The target was a transcription regulator TrmB N-terminal domain-containing protein from Halobacteriales.

Target (residues cited without a prefix): MNMAENDRERERNEGGEYVQERKPEDALAAMDPGEPYMTSEVANALDWPRRSTYTVLDHLAEDGKIRKKKPEARRVIWIRPE

Starting antibody Fv (H: heavy, L: light, each numbered sequentially): VH: QVQLVESGPEMRKPGESLKISCKTSGYKFTNHPIAWVRQLPGKGLQWMGIINPSDGSTRYHPSVQGHVTMSTDSSLTTAYLQWSSLKASDTGIYYCARLLRNKTTGIAAGSWGQGTLVTVSS VL: DIQLTQSPDSLAVSLGERATINCKSSQSLYDSSKGVNLLAWYQHKSGQPPKLLFFWASFQVSGVSDRFSGSGSGTDFTLTIDNLQAEDVALYYCQHQLGKVYNFGQGTKLEIK

Computed backbone of the complex, before any changes:
């Protein structure tokens, strides 16, 4: 048997919550400056749920770290400046 | 710091061959298509074609299809435009440009080379 | 091929005033998959490479002055330059990116009146 280490799922605390947080700086780092992104593209790059990704991106936009653009009512495009 | 640096000016006679280059840096070469755009004397900008470095696929404007060849060398992060037989009407300035994002087509030319002057005359 | 026709071919505008450049496409440039119009605007000054101002009709490139705006949809597009400055003297081009060839418009020359 060649199990080098136990396969590990994401760690949970005693309450069943995930230990790892979804940091806004990681979302920002996944975006190339000047390039447009759909929420799903950022989510896929980070392996995050789409809804959680949207919340983080929306927060970054509120803080002025990225631009939020809605070309139509059901479409959101995110652009990291520069 | 995306950079596209084109090869220097060229002078040729009709019927001669030529290969000009566009050396790129500051990004992952295979992530972005390269377009070639020319400006002939007294004319506006003309899109010549696009090459996708990830798979080598190309599309040419019909006016240059069969007359020029676009290629890349990923190890040198360089795009090329070449003619096997130049015409006097090829005289002009040739720009390479990197398109935003690679997913199949790119969406606009955000970074440009400085242009290569090609002069073809007897 | 999709044709882009700019109007006017040239215009002269006084410093501090508004310049308006139109681009009309022979076919709709709307891309329903992203909800955007596949139209870009470029500025081309003598002795320099072209500079991208907007993509998808209205998406401003970083570093482009807020005096510039892009608008329109479908077949009709507009580039507007408010509070015209001397450094805005240039040729301006629209370009589409729908289909196999990505034609430019014929260009519009902007001068100071």
């Amino acid at each position: 048997m060649n199990m080098a280490e136990n396969d590990r799922e994401r760690e949970r605390n005693e309450g069943g919550e995930y230990v790892q947080e979804r940091k806004p700086e990681d979302a920002l780092a996944a975006m190339d400056p000047g390039e447009p992104y759909m929420t799903s593209e950022v989510a896929n790059a980070l392996d995050w749920p789409r809804r959680s990704t949207y919340t983080v991106l929306d927060h970054l936009a509120e803080d002025g770290k990225i631009r939020k653009k809605k070309p139509e009512a059901r479409r959101v495009i995110w652009i990291r400046p520069e | 710091q995306v950079q596209l640096v084109e090869s220097g000016p060229e002078m040729r006679k009709p019927g001669e061959s030529l290969k000009i280059s566009c050396k790129t840096s500051g990004y992952k070469f295979t992530n972005h298509p390269i377009a070639w755009v020319r400006q002939l004397p007294g004319k506006g900008l003309q899109w010549m074609g696009i090459i996708n470095p990830s798979d080598g696929s190309t599309r040419y404007h019909p006016s240059v299809q069969g007359h020029v060849t676009m290629s890349t060398d990923s190890s040198l992060t360089t795009a090329y435009l070449q003619w096997s037989s130049l015409k006097a009407s090829d005289t002009g300035i040739y720009y390479c440009a990197r398109l935003l994002r690679n997913k199949t087509t790119g969406i606009a030319a955000g970074s440009w080379g400085q242009g290569t002057l090609v002069t073809v005359s007897s | 091929d999709i044709q882009l026709t700019q109007s006017p071919d040239s215009l002269a505008v006084s410093l501090g005033e508004r310049a308006t450049i139109n681009c009309k496409s022979s076919q709709s440039l709307y891309d329903s998959s992203k909800g955007v119009n596949l139209l870009a605007w470029y500025q081309h000054k003598s002795g320099q490479p072209p500079k991208l101002l907007f993509f998808w009709a209205s998406f401003q490139v970083s570093g482009v002055s807020d005096r510039f705006s892009g608008s329109g949809s479908g077949t009709d597009f507009t580039l507007t330059i408010d509070n015209l400055q001397a450094e805005d003297v240039a040729l301006y081009y629209c370009q589409h990116q729908l289909g196999k060839v990505y034609n430019f418009g014929q260009g519009t020359k902007l001068e100071i009146k």

All structures and binding effects were predicted by computer, not measured.

The first step was H:R101N + L:Y30M. H:Arg101, in CDR-H3, had engaged Glu35 and the Pro36 backbone and formed a salt bridge with Glu41, while L:Tyr30, in CDR-L1, had hydrogen-bonded to Glu72. The variant ranked far worse than the starting design, which remained the reference. It could not be placed reliably on the target. Losing a positive charge and a hydroxyl beside acidic residues may have been responsible, but the two effects could not be separated.

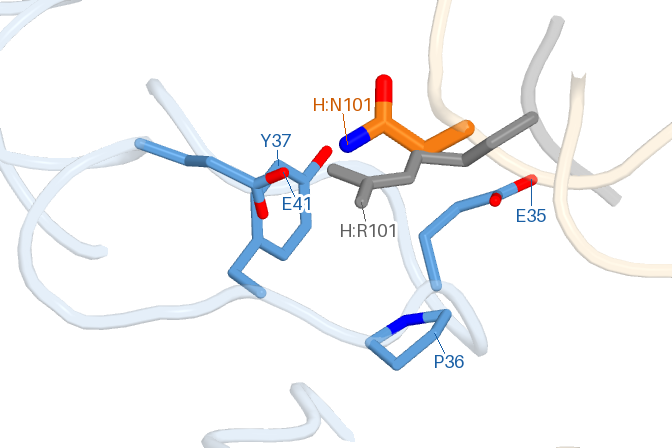
H:R101N beside Glu35, Pro36, Tyr37 and Glu41, with the old side chain in gray, the new one in orange and target residues in blue. The close-ups each come from a single predicted structure, whose polar contacts are dashed; the text goes by what most predictions agree on, which may be fewer bonds.

Step 2 combined L:K34W + L:Q60I. L:Lys34 in CDR-L1 had only grazed Pro71 and Arg75, and the backbone of L:Gln60 in CDR-L2 had hydrogen-bonded to Arg67. Computed binding went up, making this the reference. L:Trp34 lay against Tyr37, Met38, Glu41 and Ile77 and bonded through its backbone to Arg75, whereas L:Ile60 hardly reached Arg67. An indole covering a largely nonpolar patch was the likelier contributor, though this step did not isolate it.

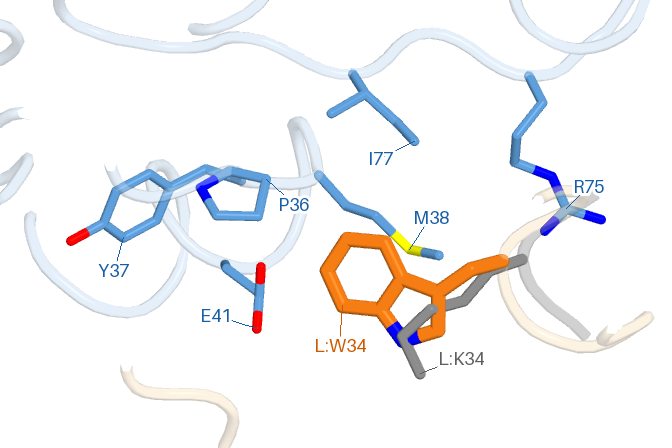
L:K34W with Pro36, Tyr37, Met38, Glu41, Arg75 and Ile77.

Next came H:N102K, at a CDR-H3 position with no lasting target contact. The design was predicted to bind worse and was dropped. The lysine found no partner either, and Glu35 lost its packing with H:Leu100 and its hydrogen bond to the H:Arg101 backbone, suggesting a disturbed loop.

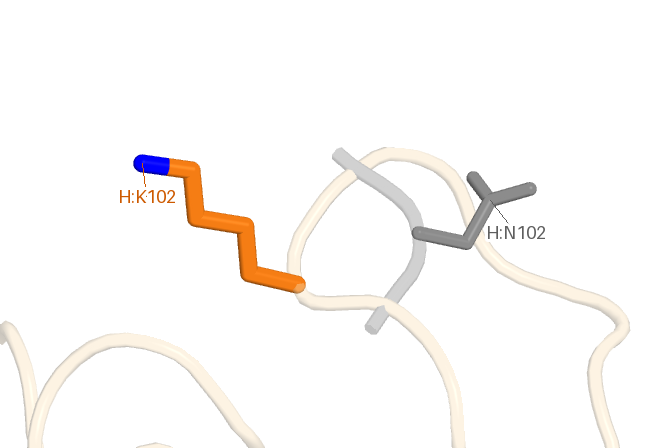
H:N102K, with no target residue near enough to draw.

In step 4, H:R101S replaced an arginine that rested on Glu35 and bonded to it through the backbone. The modelled interface deteriorated sharply. Serine scarcely met Glu35, H:Leu100 came away from it too, and L:Ser62 lost Glu82. A short, neutral side chain probably could not hold the loop against this acidic surface.

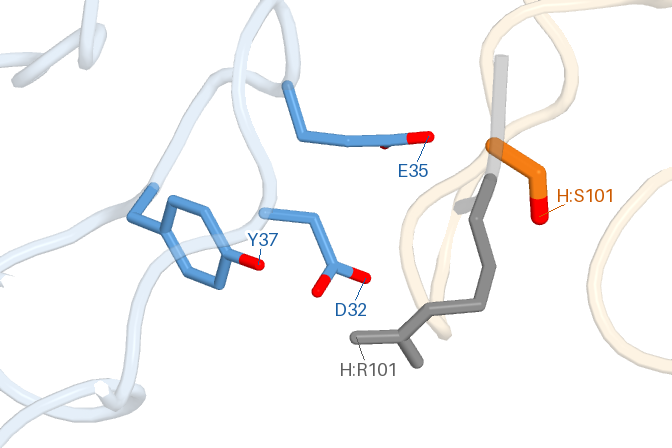
H:R101S near Asp32, Glu35 and Tyr37.

Step 5 introduced H:N102K + H:G110R + L:S33K + L:F55W. Neither H:Asn102 nor H:Gly110, both in CDR-H3, had a persistent contact. The L:Ser33 backbone had bonded to Arg75, and the framework residue L:Phe55 had leaned on Pro36. The combination was superior by the score and became the reference.

H:Lys102 now formed a salt bridge with Glu41, packed against Pro36 and Tyr37, and hydrogen-bonded to Glu35 and the Pro36 backbone. H:Arg110 paired with Glu82, L:Lys33 added Met38 while keeping Arg75, and L:Trp55 spanned Pro36 and Ile79. H:Ile107 left Pro36, and L:Ser62 left Glu82. Complementary charges and a broader ring plausibly outweighed those losses. No single substitution could be credited, and since H:N102K alone had ranked worse, its contacts apparently depended on the others.

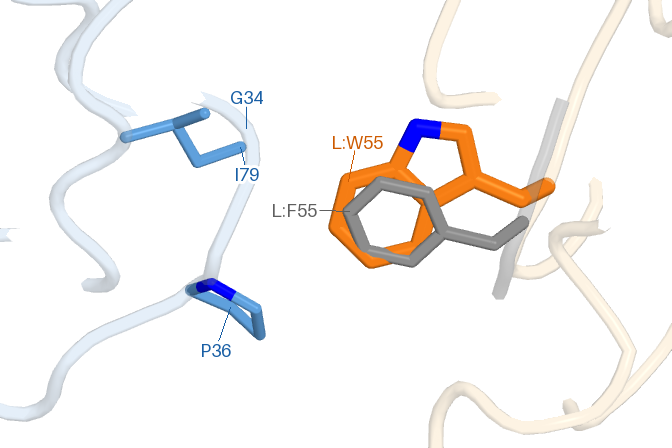
L:F55W with Gly34, Pro36 and Ile79.

H:K102E + H:T105V followed in step 6. H:Lys102 had engaged Glu35, Pro36, Tyr37 and Glu41, and H:Thr105, further along CDR-H3, had sat on Pro36. Computed binding went down steeply. Neither new residue held the target, and CDR-L1 lost contacts with Met38 and Arg75. Repulsion between H:Glu102 and the target's glutamates was a likely cause, although the valine may have contributed.

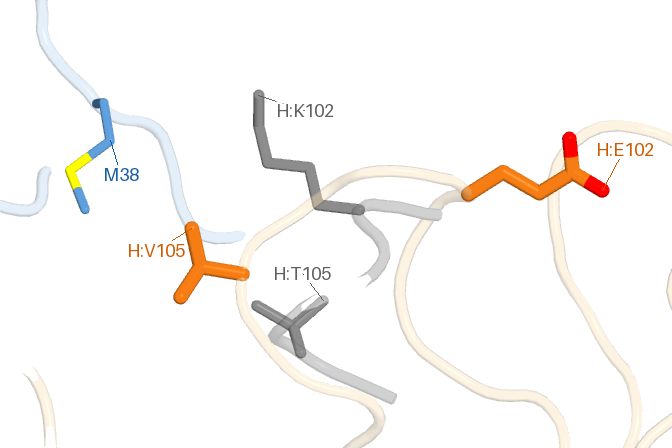
H:K102E + H:T105V with Met38, the old binder overlaid on the new pose.

Step 7 tested H:L100M, where the CDR-H3 leucine had nestled against Gly34 and Glu35. It ranked far below the reference. Methionine lay on Glu35 and Pro36 instead, and the binder shifted. H:Arg98 gained a salt bridge with Glu35, but the H:Arg101 backbone bond to that residue and CDR-L1 contacts with Met38 and Arg75 were lost. Leucine's branched shape seemed to matter beyond its hydrophobicity.

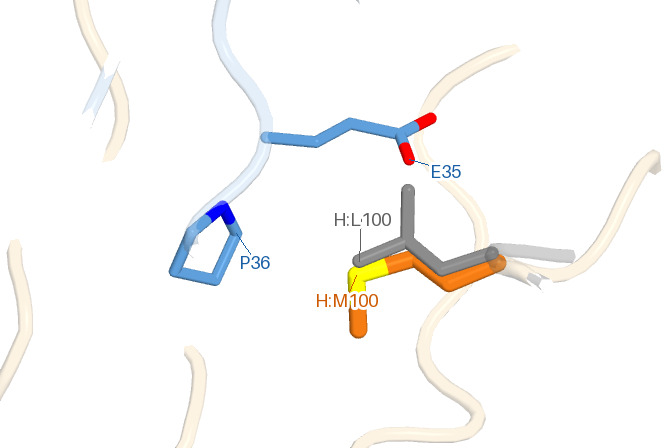
H:L100M with Glu35 and Pro36, the old binder overlaid on the new pose.

Step 8 returned to H:R101S, in a reference where the arginine formed a salt bridge with Asp32 as well as holding Glu35. The variant was far inferior by the score. Serine only brushed Asp32 and Tyr37, and the binder moved. H:His32 and H:Lys103 picked up contacts, while CDR-L1 lost contacts with Met38, Glu72 and Arg75. Arginine's reach and charge therefore appeared important in both backgrounds.

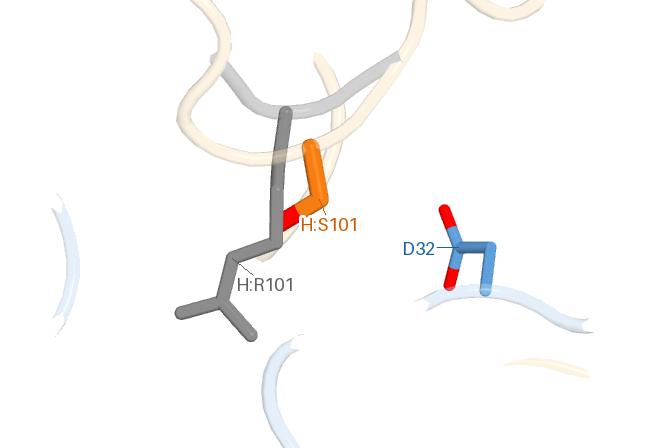
H:R101S with Asp32, the old binder overlaid on the new pose.

The reversion L:W34K, step 9, removed the ring covering Pro36, Tyr37, Met38 and Ile77. Predicted binding was much worse. Lysine retained only Met38 and the backbone bond to Arg75, and in the altered pose L:Tyr30 lost Glu72 and the H:Arg101 backbone lost Glu35. This isolated the tryptophan's value, which probably lay in a broad nonpolar face that lysine could not supply.

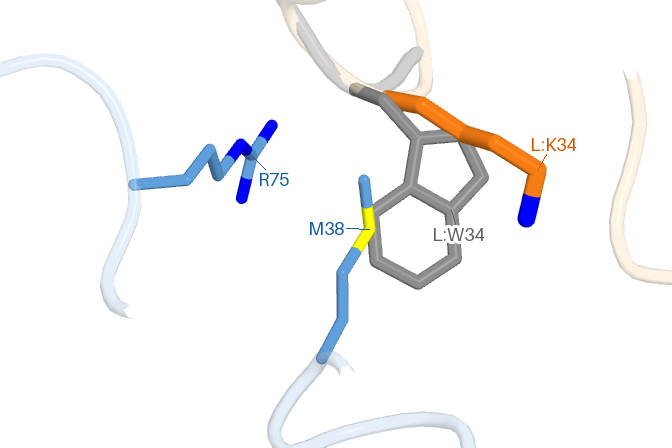
L:W34K with Met38 and Arg75, the old binder overlaid on the new pose.

Step 10 was H:T104K, at a CDR-H3 threonine with no regular target contact. It ranked better and was carried forward as the reference. The lysine also stayed clear of the target, so contacts did not explain the gain. Longer-range attraction to the acidic surface was one possibility.

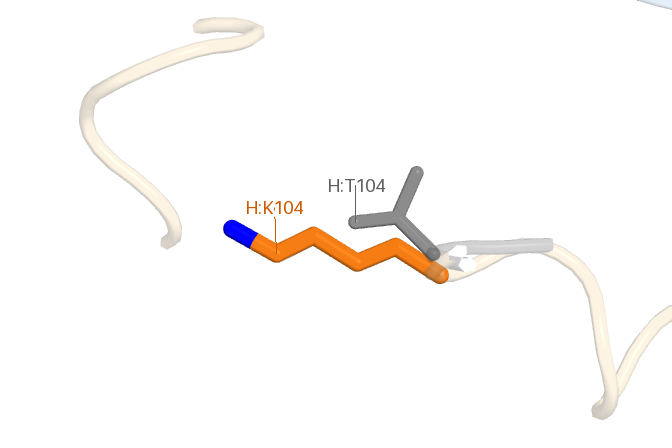
H:T104K, with no target residue near enough to draw.

Step 11 made the substitutions H:R98Y + H:R101N + H:R110E + L:W34F. H:Arg98 in CDR-H3 had skimmed Glu82, H:Arg101 had held Asp32 and Glu35, H:Arg110 had paired with Glu82, and L:Trp34 had covered Pro36, Tyr37, Met38 and Ile77. The modelled interface deteriorated greatly. L:Phe34 preserved that packing, but H:Tyr98 and H:Asn101 made only glancing contact and H:Glu110 had no stable partner. New salt bridges from H:Lys103 to Asp32 and L:Lys33 to Glu41 did not compensate. Stripping positive charge from CDR-H3 looked the likeliest cause.

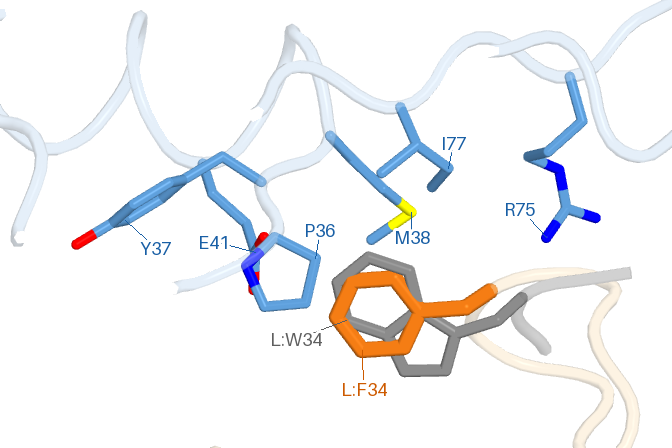
L:W34F with Pro36, Tyr37, Met38, Glu41, Arg75 and Ile77.

In step 12, L:F59P replaced a CDR-L2 phenylalanine lying across Lys69, Ile77 and Ile79 on the target's strands. The design was predicted to bind far worse, and no dependable pose emerged. Proline presumably covered too little of this surface, and may also have distorted the loop beside the L:Ile60 backbone bond to Arg67.

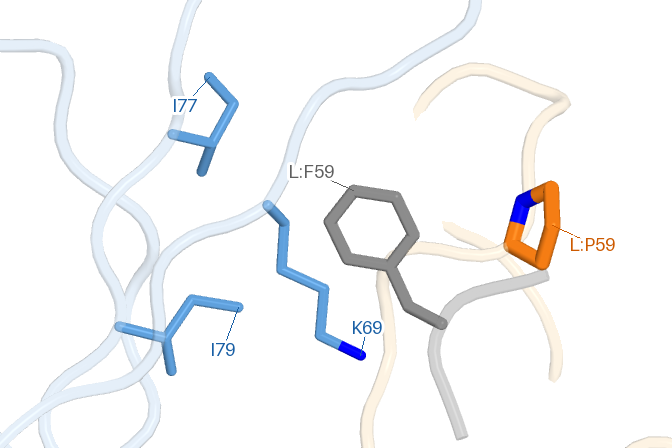
L:F59P with Lys69, Ile77 and Ile79.

Step 13 comprised H:L100Q + L:K33R + L:V36A + L:I60V. H:Leu100 had touched Gly34 and Glu35, L:Lys33 had touched Met38 and Arg75, L:Val36 in CDR-L1 had rested on Pro71, and L:Ile60 had bonded to Arg67. Computed binding fell a long way. The placement was too uncertain to assign contacts. Making one hydrophobic side chain polar and shortening two others may have weakened packing, but none could be singled out.

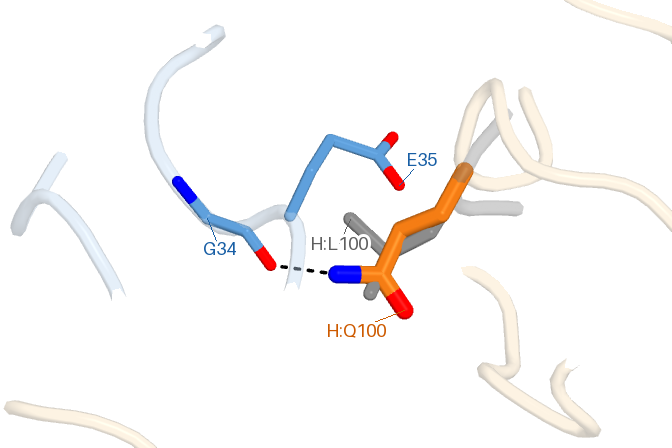
H:L100Q with Gly34 and Glu35.

L:I60A, step 14, shortened a residue whose link to Arg67 ran through its backbone. The result was inferior by the score. Alanine kept that hydrogen bond, and the only loss was the packing of H:Lys102 against Glu35. The local contacts offered no explanation, though isoleucine may have helped shape CDR-L2.

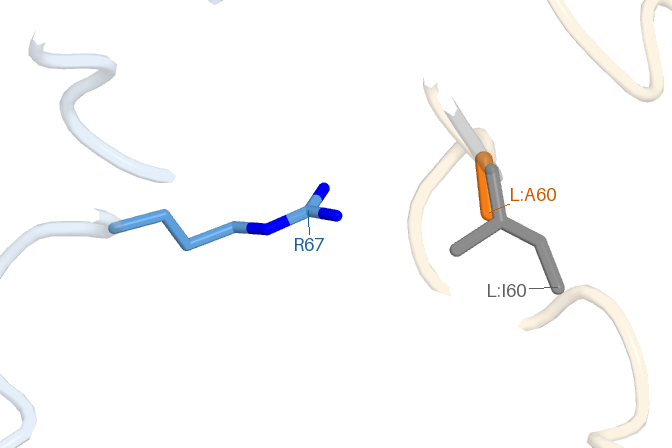
L:I60A with Arg67.

Step 15 paired H:T105M + H:R110K. The threonine had lain on Pro36, and the arginine had both packed against Glu82 and formed a salt bridge with it. The pair ranked far worse. H:Lys110 kept the bridge without the packing, H:Met105 had no sustained contact, and H:Lys102 lost Glu35 and its bond to the Pro36 backbone. Keeping the charge was not enough, perhaps because one or both substitutions unsettled CDR-H3.

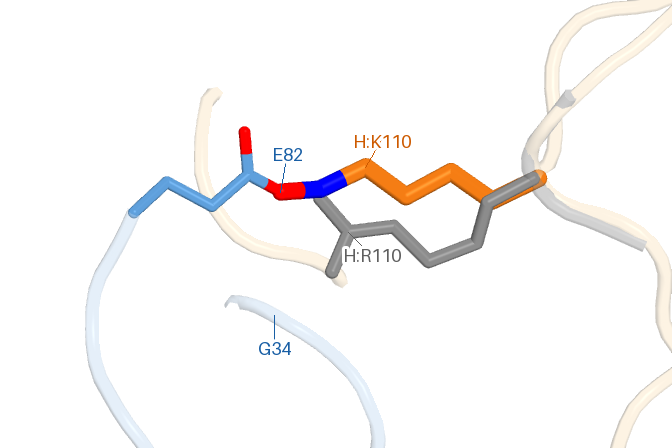
H:R110K with Gly34 and Glu82, the old binder overlaid on the new pose.

With H:L100S + L:W34P, step 16 altered the leucine on Gly34 and Glu35 and the tryptophan on Pro36, Tyr37, Met38 and Ile77. The modelled interface deteriorated. H:Ser100 hydrogen-bonded to Glu35, L:Pro34 met Met38 and Glu41, and the binder was repositioned, with H:Arg101 leaving Glu35 for Ala29 and Ala30. The smaller side chains seemed to support a different, less favorable fit.

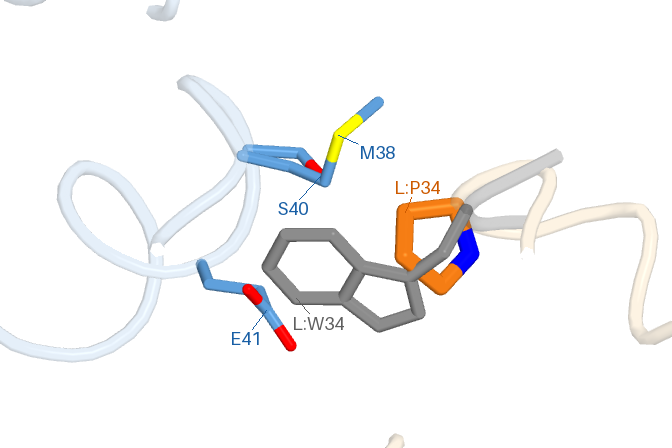
L:W34P with Met38, Ser40 and Glu41, the old binder overlaid on the new pose.

Step 17 was H:R98H + H:R101E + H:R110K + L:Y30F. H:Arg98 had been at the edge of Glu82, H:Arg101 had engaged Asp32 and Glu35, H:Arg110 had paired with Glu82, and L:Tyr30 had bonded to Glu72. Computed binding went down. H:His98 and H:Glu101 made no lasting contact, L:Phe30 lacked the hydroxyl for Glu72, and H:Lys102 lost Glu35, though H:Lys110 kept its salt bridge. Charge reversal at H:101 probably contributed, but the contacts did not show why the drop was milder than with serine alone.

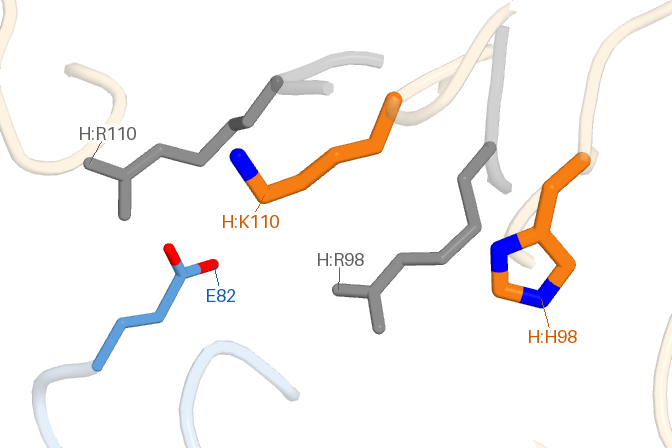
H:R110K + H:R98H with Glu82.

In step 18, H:L100F + H:T105S changed the leucine against Gly34 and Glu35 and the threonine against Pro36. The variant was predicted to bind much worse. H:Phe100 traded Gly34 for Pro36, as methionine had, and H:Ser105 did not hold Pro36. A poor fit of the ring, the loss of threonine's methyl group, or both could have been responsible.

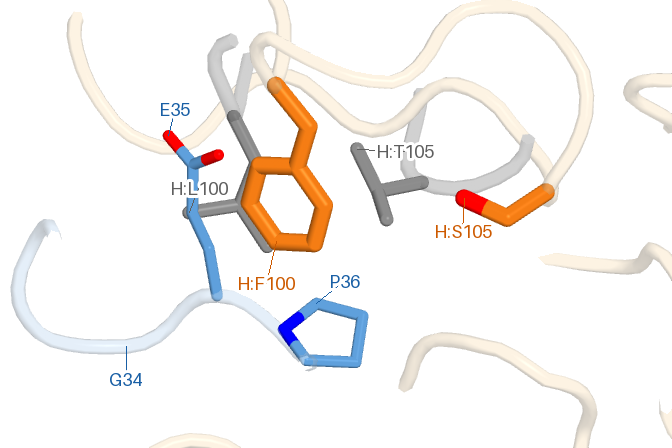
H:L100F + H:T105S with Gly34, Glu35 and Pro36.

The best design overall was the reference from step 10, carrying H:N102K + H:T104K + H:G110R + L:S33K + L:K34W + L:F55W + L:Q60I. It ranked far better than the start, and its interface was predicted with confidence.

Its sequence was: VH: QVQLVESGPEMRKPGESLKISCKTSGYKFTNHPIAWVRQLPGKGLQWMGIINPSDGSTRYHPSVQGHVTMSTDSSLTTAYLQWSSLKASDTGIYYCARLLRKKKTGIAARSWGQGTLVTVSS VL: DIQLTQSPDSLAVSLGERATINCKSSQSLYDSKWGVNLLAWYQHKSGQPPKLLFWWASFIVSGVSDRFSGSGSGTDFTLTIDNLQAEDVALYYCQHQLGKVYNFGQGTKLEIK

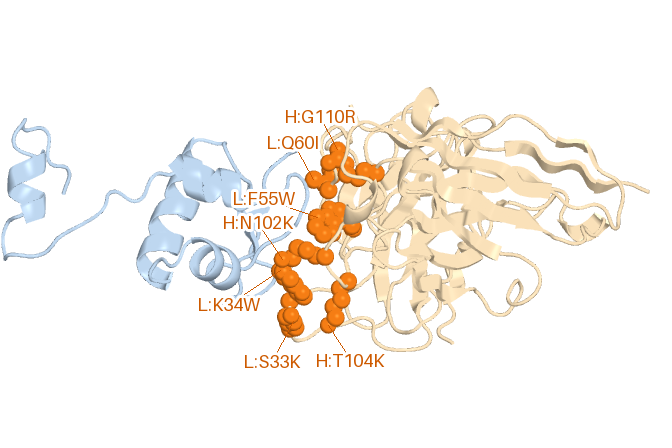
The whole final complex, with the target in pale blue, the binder in pale orange and side chains that differ from the start as orange spheres.

Overall, the predictions favored a positively charged CDR-H3 against the target's acidic residues: H:Arg101 at Asp32 and Glu35, H:Lys102 at Glu35 and Glu41, and H:Arg110 at Glu82, with H:Lys104 helping without direct contact. Leucine was preferred at H:100, against Gly34 and Glu35. H:Thr105 sat on Pro36, though it was never varied alone.

On the light chain, they favored aromatic cover for the nonpolar surface: L:Trp34 over Pro36, Tyr37, Met38 and Ile77, L:Trp55 and L:Trp56 around Pro36, and L:Phe59 across Lys69, Ile77 and Ile79. Around these, L:Tyr30 offered a hydroxyl to Glu72, L:Val36 rested on Pro71, and backbone bonds ran from L:Ser32 and L:Lys33 to Arg75 and from L:Ile60 to Arg67.

Single substitutions argued against serine at H:101, methionine at H:100, lysine at L:34, proline at L:59 and alanine at L:60. Acidic residues in CDR-H3 were also disfavored, though they were tried only in combinations. Added positive charge was not automatically favored either, since H:Lys102 reached the target only when introduced alongside other substitutions.